# Antibody Fv design against a Streptomyces purine catabolism regulatory protein

The target was a purine catabolism regulatory protein from Streptomyces, possibly just one domain of it. Its binding site spanned several helices and the adjoining loops, a surface rich in arginine with hydrophobic side chains in between.

Target sequence: MADLVRSVLVPLQQARGGAQPLLETLTAYFDSGCVAAEAARRLSLSVRAFTYRLERIQHLTGANPADPVHRYTLQTAVIGARLLDWPAKTL

Starting Fv: VH: QVQLQQPGADLVRPGVSVKLSCKASGYTDTNYYINWVKQRPGQGLEWIGMIDPEDGKTRLSQKFKDKATLTVDKSSSTAYMQLSSPTSEDSAVYYCARMDMLTGGMYYWGQGTLVTVSA VL: DIVLTQSPASLTVSLGQRATISCRASKSLTEGWRRSLEWYQQKPGQPPKLLIYRVSNLESGIPARFSGSGSRTDFTLTINPVEADDVATYYCQQHYEYPITFGGGTKLEIK

Computed backbone of the complex, before any changes:
Amino acid sequence: MADLVRSVLVPLQQARGGAQPLLETLTAYFDSGCVAAEAARRLSLSVRAFTYRLERIQHLTGANPADPVHRYTLQTAVIGARLLDWPAKTL
Amino acid sequence: QVQLQQPGADLVRPGVSVKLSCKASGYTDTNYYINWVKQRPGQGLEWIGMIDPEDGKTRLSQKFKDKATLTVDKSSSTAYMQLSSPTSEDSAVYYCARMDMLTGGMYYWGQGTLVTVSA
Amino acid sequence: DIVLTQSPASLTVSLGQRATISCRASKSLTEGWRRSLEWYQQKPGQPPKLLIYRVSNLESGIPARFSGSGSRTDFTLTINPVEADDVATYYCQQHYEYPITFGGGTKLEIK
Repeated sequence: MADLVRSVLVPLQQARGGAQPLLETLTAYFDSGCVAAEAARRLSLSVRAFTYRLERIQHLTGANPADPVHRYTLQTAVIGARLLDWPAKTL
Repeated sequence: QVQLQQPGADLVRPGVSVKLSCKASGYTDTNYYINWVKQRPGQGLEWIGMIDPEDGKTRLSQKFKDKATLTVDKSSSTAYMQLSSPTSEDSAVYYCARMDMLTGGMYYWGQGTLVTVSA
Repeated sequence: DIVLTQSPASLTVSLGQRATISCRASKSLTEGWRRSLEWYQQKPGQPPKLLIYRVSNLESGIPARFSGSGSRTDFTLTINPVEADDVATYYCQQHYEYPITFGGGTKLEIK
């Protein structure tokens, strides 16, 4: 679990504000069934702001959250991050 | 270097609408909101609203829905706030501030425009 | 609207001491990874300056003697040790939901 989080999600720490805003974005995206408009609404963001965050995630991780294969890896890593209390706790 | 340029002062007659400007420079991306914040002398900060400079969509505080109109001119990277029917209650410093879409923090602030509504 | 209640309204401390400023929200500002509270410093004649974002994250260029903490509805800005340059008014701000709101401010003075 820790190795998956390290390889997939640690690159998000390079973003302004660290990894947490982008983990929040991924969680809302997956919890909404990958419907950007619903995820944006849950986070009190415009769809444009939410889409910008998804683009930042793809840039930093190399994985497109909207691509089914990449999505599986990202979802599994996000679950792992929640279970490990990352990034609040170090890996 | 990102900067938000505001005129230092504007003297306004009661009832004559005034349009305040906030010119962005230093970088031209649009992944931020321009917020407007009011501060009367010796008072706290009061959020007026915000505008997305890419698509011009706005969100206003209910208190200001009939007082303020937010617009943007993308070609000049300038945001505007129009105050309708100014009264002495509108005499204040008006700040524009750039709010980051990743964190929600207002990282860059203009120096503010002091609006004085003459008697 | 989410109301942010700051206390105290003014605070006088000696140089080198700890200053603690409270911000209480009428609704929880933390859920999951959401941390929708910021702290700003404002000196007379100047615009506000971001100190702390997302409850506890120190903005670049801000001295480490500033720190933020808290969760749910109770948040704290701590300045330790207080220096002469810290004379200012401090505001908390939430963006958990619209409209964005600010606390009423806490004025810090040195005795």

Nothing here was made or assayed, and all structures and binding effects are computed predictions. HC and LC mark the binder's heavy and light chains, each numbered sequentially, and residues without either label belong to the target.

In the starting model, the HC loops faced target Arg16, Arg48, Tyr52 and Arg53. The LC covered the helix running from target Gln20 through Glu24, along with Arg82 and the stretch around Ser44. Each trial was compared with the baseline, meaning the best design up to that point.

## CDR-L1 and the Glu24 helix

Trial 1 combined LC Trp33→Phe with LC Arg34→Lys, and predicted affinity for the target fell. The tryptophan had lain against target Gln20, Leu23, Glu24, Val78 and Arg82, whereas the smaller phenylalanine no longer reached Gln20 or Val78. Lysine stayed against Glu24 but lost the arginine's contact with Leu43 and its hydrogen bonds to Glu24 and the Arg42 backbone. LC Arg54 also lost its hydrogen bond to Gln20. A smaller ring and fewer hydrogen-bond donors could each explain the drop, so neither swap can be singled out. Both were discarded.

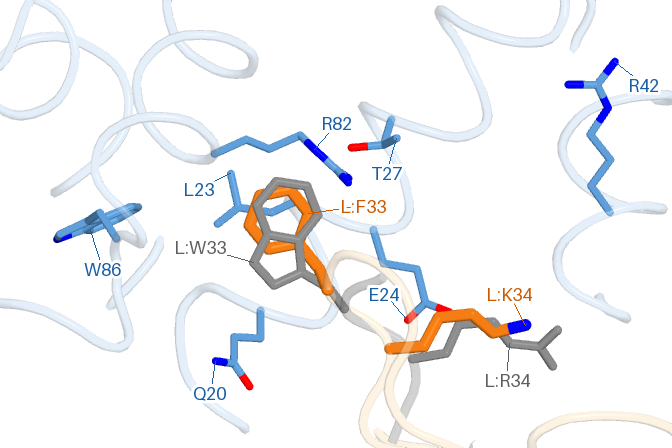
LC Trp33→Phe and LC Arg34→Lys near target Gln20, Leu23, Glu24, Arg42 and Arg82, with old side chains in gray, new ones in orange and target residues in blue. Dashes in these pictures mark polar contacts in a single prediction; a bond that most other predictions lack is treated as absent in the text.

## Around Arg48 and the Ser44 loop

In trial 2, HC Thr30→Asp was predicted to grip the target about as tightly as the baseline. Both residues hydrogen-bonded to target Arg48 through their own backbone, an interaction that needs no particular side chain. The added negative charge found no partner, and threonine stayed.

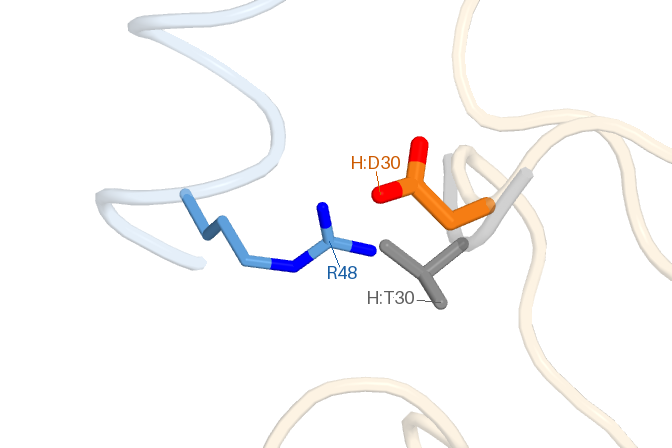
HC Thr30→Asp beside target Arg48.

Computationally, the binder carrying LC Tyr98→His in trial 3 bound more favorably than the baseline. Tyrosine in this CDR-L3 position had rested against target Ser44, while the smaller histidine only grazed it. The hydrogen bond from LC Arg54 to Gln20 also disappeared. These contacts did not explain the gain. The histidine was carried forward.

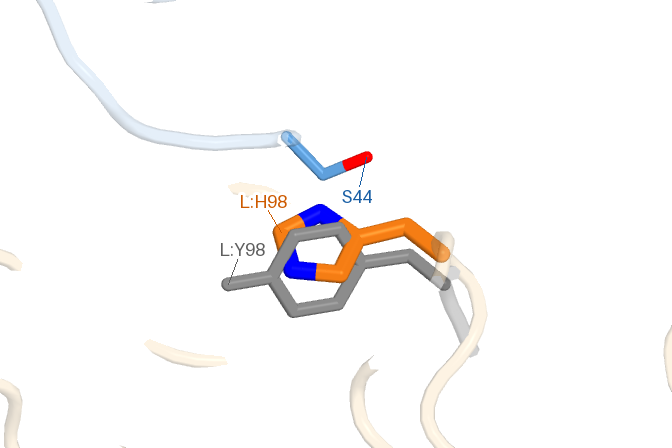
LC Tyr98→His beside target Ser44.

With HC Asp55→Asn in trial 4, predicted affinity held. This CDR-H2 residue had only marginal contact with target Arg48 as either acid or amide, which suggested that its charge mattered little. The aspartate was retained.

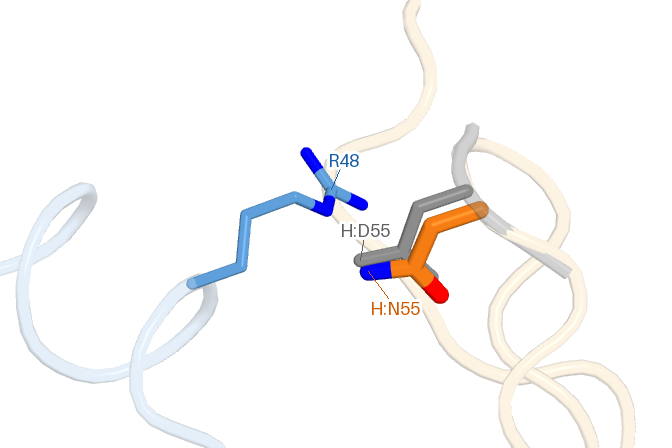
HC Asp55→Asn near target Arg48.

## The heavy-chain loops and Arg16, Arg48 and Arg53

Trial 5 introduced HC Gly104→Ser, and the modelled grip was tighter than the baseline's. Glycine had made no lasting contact from this spot in CDR-H3. Serine brushed target Leu45 and Arg53, and LC Arg34 gained a hydrogen bond to the Leu43 backbone. Serine adds a small polar group and restricts backbone motion, so it may have steadied the loop near Arg53. This design became the baseline.

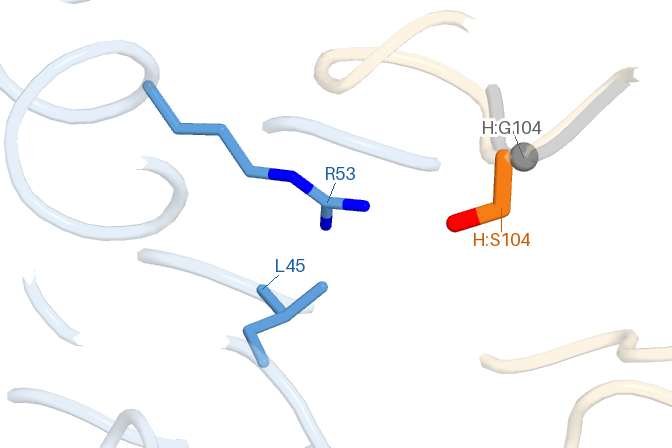
HC Gly104→Ser with target Leu45 and Arg53.

Trial 6 returned to HC Thr30→Asp on the updated baseline, and computed binding was comparable. This time the aspartate added a salt bridge with target Arg48 to its backbone hydrogen bond. Hydrogen bonds also appeared from HC Asn31 to Arg48 and from HC Ser104 to Arg53. However, LC Arg54 left Gln20 and sat close to the like-charged Arg53. With or without a salt bridge, aspartate here offered no net benefit, and it was not adopted.

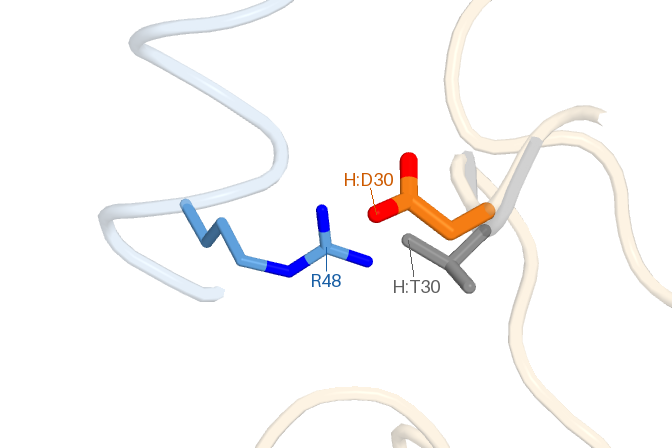
HC Thr30→Asp and target Arg48.

When HC Tyr32→Gln went into the binder in trial 7, predicted affinity stayed level. The CDR-H1 tyrosine had skimmed target Arg48, and glutamine skimmed Arg16 instead. HC Asn31 gained a hydrogen bond to Arg48 and HC Leu102 settled against Arg53, while HC Tyr107 lost Arg16 and LC Arg34 lost its bond to Leu43. Position 32 appeared peripheral, and the baseline stood.

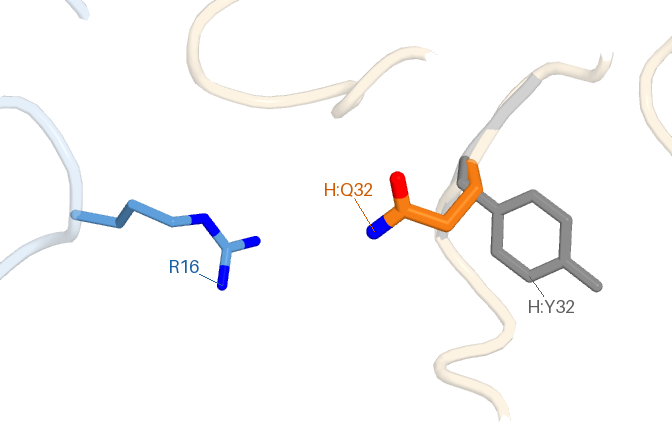
HC Tyr32→Gln near target Arg16.

Trial 8 paired HC Asp100→Asn with LC Gly32→Val, and the binder was expected to hold the target more loosely than the baseline. The aspartate had formed a salt bridge with target Arg16, which the neutral asparagine scarcely reached. LC position 32 lay at the fringe of Arg82 as either glycine or valine. LC Arg34 gained a salt bridge with Glu24 but lost its bond to Leu43, HC Met101 came off Tyr52, and LC Arg54 came off Gln20.

Losing the charge pair with Arg16 was a plausible cause, although a branched valine could also have strained CDR-L1. The swaps were not tested separately, and neither was kept.

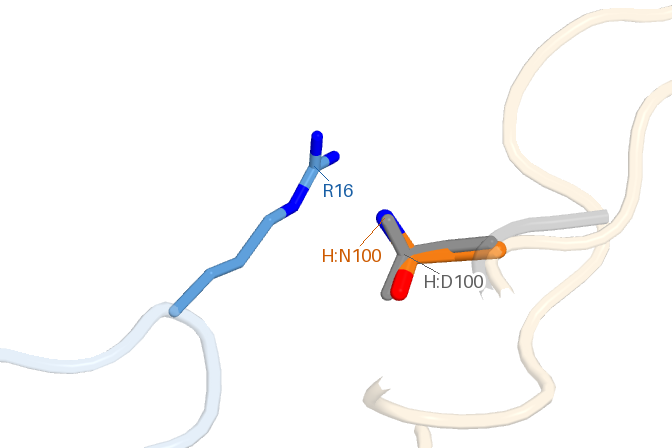
HC Asp100→Asn beside target Arg16.

In the computation for trial 9, HC Tyr107→Arg bound on a par with the baseline. The tyrosine had lain against target Arg16, whereas arginine made no sustained target contact, as might be expected beside another positive charge. LC Arg34 again lost its bond to Leu43. Both contacts seemed dispensable, and tyrosine remained.

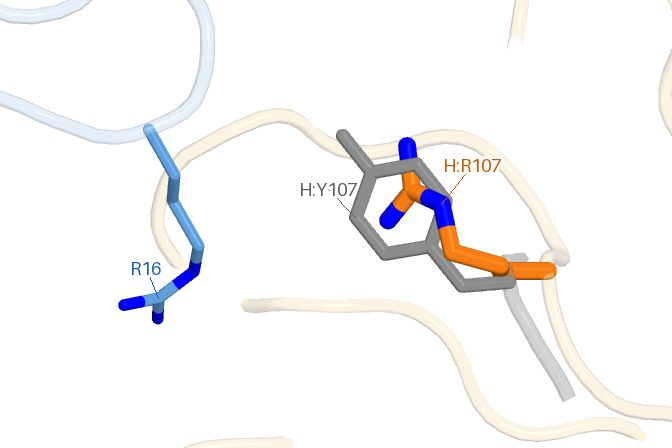
HC Tyr107→Arg near target Arg16.

Trial 10 brought in HC Tyr33→Ser and HC Gly105→Val together, and predicted affinity rose. The tyrosine had pressed against target Ser46 and Ala49 and hydrogen-bonded to Ser46, including its backbone. Serine gave all of this up, and position 105 had no stable target contact before or after. Elsewhere, HC Leu102 reached Ala15 and HC Ser104 formed a hydrogen bond to Arg53. HC Thr103 left Arg16, LC Tyr53 left Gly17, and LC Arg34 lost its bond to Leu43.

Any benefit was probably indirect. Removing a bulky ring or stiffening the loop with valine may have reseated CDR-H3, but the credit could not be divided. Both swaps entered the baseline.

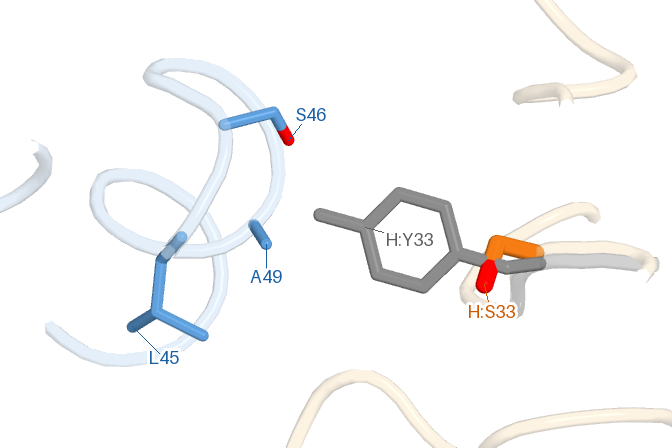
HC Tyr33→Ser with target Leu45, Ser46 and Ala49.

After HC Tyr107→His in trial 11, the predicted grip was much the same. Like arginine before it, histidine failed to keep the contact with target Arg16. LC Arg54 moved near the like-charged Arg53, and LC Tyr96 lost its backbone hydrogen bond to Ser44. The result again suggested that the tyrosine contributed little, though it stayed in place.

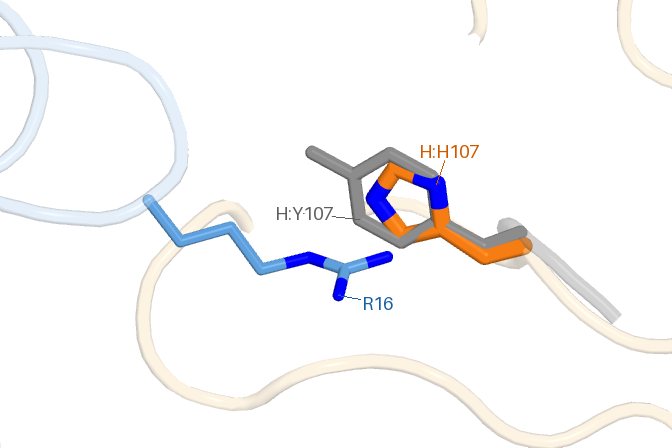
HC Tyr107→His near target Arg16.

## CDR-L3 away from the target

Computed binding with LC His95→Asn in trial 12 matched the baseline. Neither side chain made lasting contact with the target, consistent with the flat result. LC Arg34 regained its hydrogen bond to the Leu43 backbone without evident benefit. The swap was not taken forward.

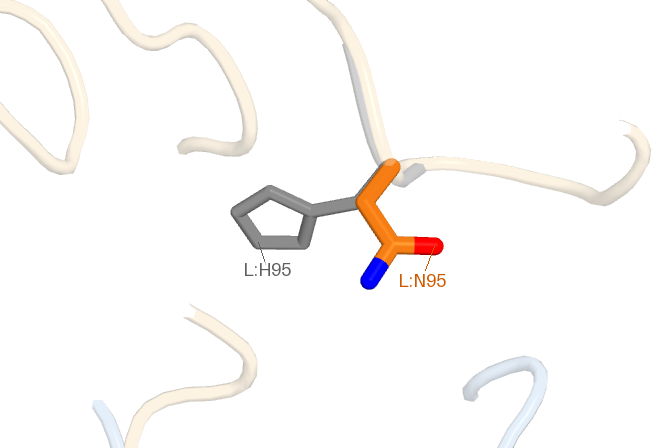
LC His95→Asn, with no target residue close enough to be drawn.

## The Arg48 and Tyr52 helix

Trial 13 put HC Glu54→Trp into CDR-H2, and predicted affinity held steady. Tryptophan lay against target Arg48 as glutamate had, while LC Tyr96 lost its backbone hydrogen bond to Ser44. An arginine can accommodate an aromatic ring as well as an acid, which may explain the tolerance. Glutamate was retained.

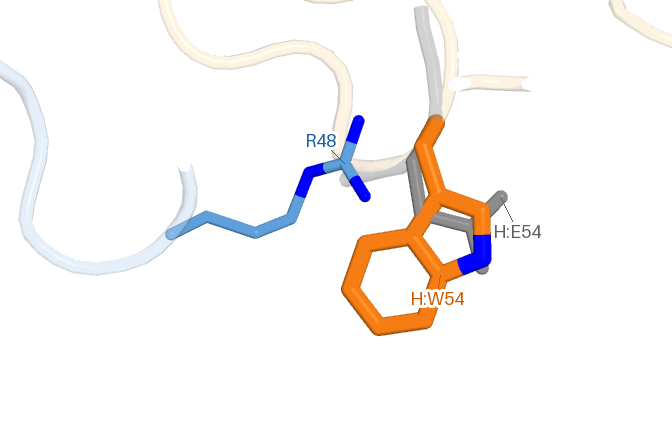
HC Glu54→Trp beside target Arg48.

With HC Glu54→Asp in trial 14, the modelled grip was about as tight as the baseline's. The shorter acid kept contact with target Arg48 and added a salt bridge, and HC Arg59 gained hydrogen bonds to the backbone of Ser44 and Leu45. Because HC Asp52 already paired with Arg48, another acid may have added little beyond the cost of shedding its water. The baseline was unchanged.

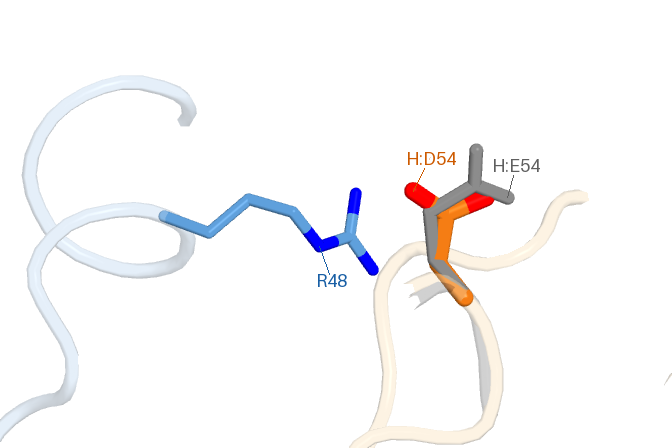
HC Glu54→Asp beside target Arg48.

The binder carrying HC Asn31→Asp in trial 15 was computed to bind comparably to the baseline. Aspartate preserved the asparagine's contact with target Tyr52, added a backbone hydrogen bond to it and formed a salt bridge with Arg48. In exchange, HC Thr30 lost its bond to Arg48, and HC Leu102 shifted from Ala15 and Arg16 to Tyr52 and Arg53. The gains and losses apparently balanced, and asparagine stayed.

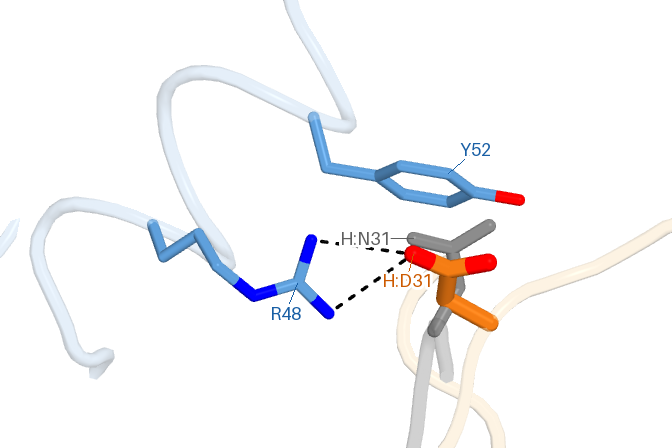
HC Asn31→Asp with target Arg48 and Tyr52.

## CDR-L3 at Ser44

Trial 16 restored the original residue with LC His98→Tyr, and predicted affinity was essentially unchanged. Where histidine had grazed target Ser44, tyrosine rested against it and hydrogen-bonded to its backbone. HC Leu102 also gained contact with Tyr52. The advantage of histidine in trial 3 therefore seemed to depend on the surrounding sequence, and closer contact with Ser44 helped in neither setting. Histidine was kept.

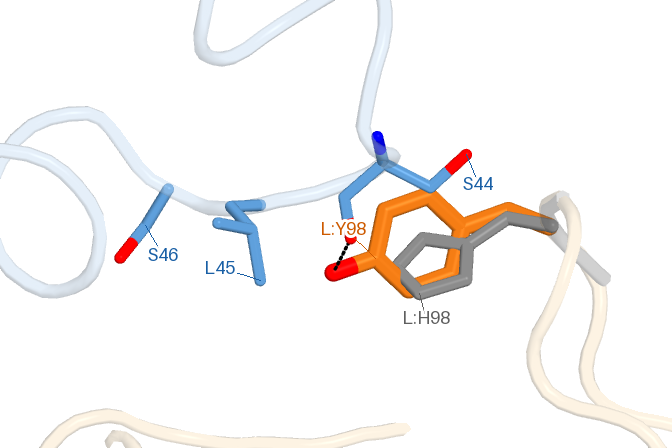
LC His98→Tyr with target Ser44, Leu45 and Ser46.

## The resulting complex

The best design overall came from trial 10 and carried HC Tyr33→Ser, HC Gly104→Ser, HC Gly105→Val and LC Tyr98→His. It was predicted to bind far better than the starting Fv, and its interface was modelled with confidence.

Final Fv: VH: QVQLQQPGADLVRPGVSVKLSCKASGYTDTNYSINWVKQRPGQGLEWIGMIDPEDGKTRLSQKFKDKATLTVDKSSSTAYMQLSSPTSEDSAVYYCARMDMLTSVMYYWGQGTLVTVSA VL: DIVLTQSPASLTVSLGQRATISCRASKSLTEGWRRSLEWYQQKPGQPPKLLIYRVSNLESGIPARFSGSGSRTDFTLTINPVEADDVATYYCQQHYEHPITFGGGTKLEIK

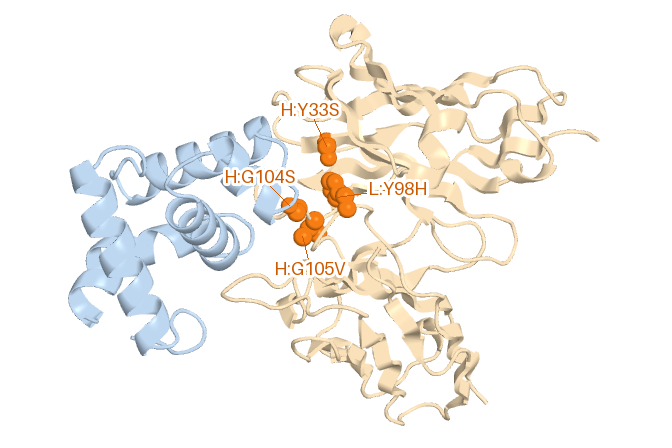
The whole final complex, with the target in pale blue, the binder in pale orange and side chains that differ from the start as orange spheres.

## What the target wants from a binder

On the LC, the predictions favored a large aromatic at position 33 and a long hydrogen-bond donor at 34, on the evidence of one paired swap. In the final model, LC Trp33 covered target Gln20, Leu23, Val78, Ala81 and Arg82 and hydrogen-bonded to the Trp86 backbone. LC Arg34 lay along Glu24 and Leu43 and bonded to the Arg42 backbone. LC Arg54 supplied a positive charge for Glu24, though it was never varied.

On the HC, the models paired Asp100 with target Arg16 and HC Asp52 with Arg48. Hydrophobic HC Met101 lay against Arg48, Ala49 and Tyr52, and HC Leu102 against Ala15, Arg16, Leu22 and Arg56, with both backbones bonding to Arg53. Support for HC positions 52, 101 and 102 came from contacts alone. The predictions favored a small hydroxyl side chain at HC 104 near Arg53, and HC Ser33 with HC Val105 as a pair. Histidine at LC 98 helped when introduced but later matched tyrosine.

The combinations to avoid were LC Trp33→Phe with LC Arg34→Lys, and HC Asp100→Asn with LC Gly32→Val. HC positions 30, 31, 32, 54, 55 and 107 and LC position 95 tolerated the swaps tried, and extra salt bridges to target Arg48 brought no predicted gain. Overall, the predictions favored preserving the CDR-L1 contacts and existing charge pairs while making small changes in and around CDR-H3.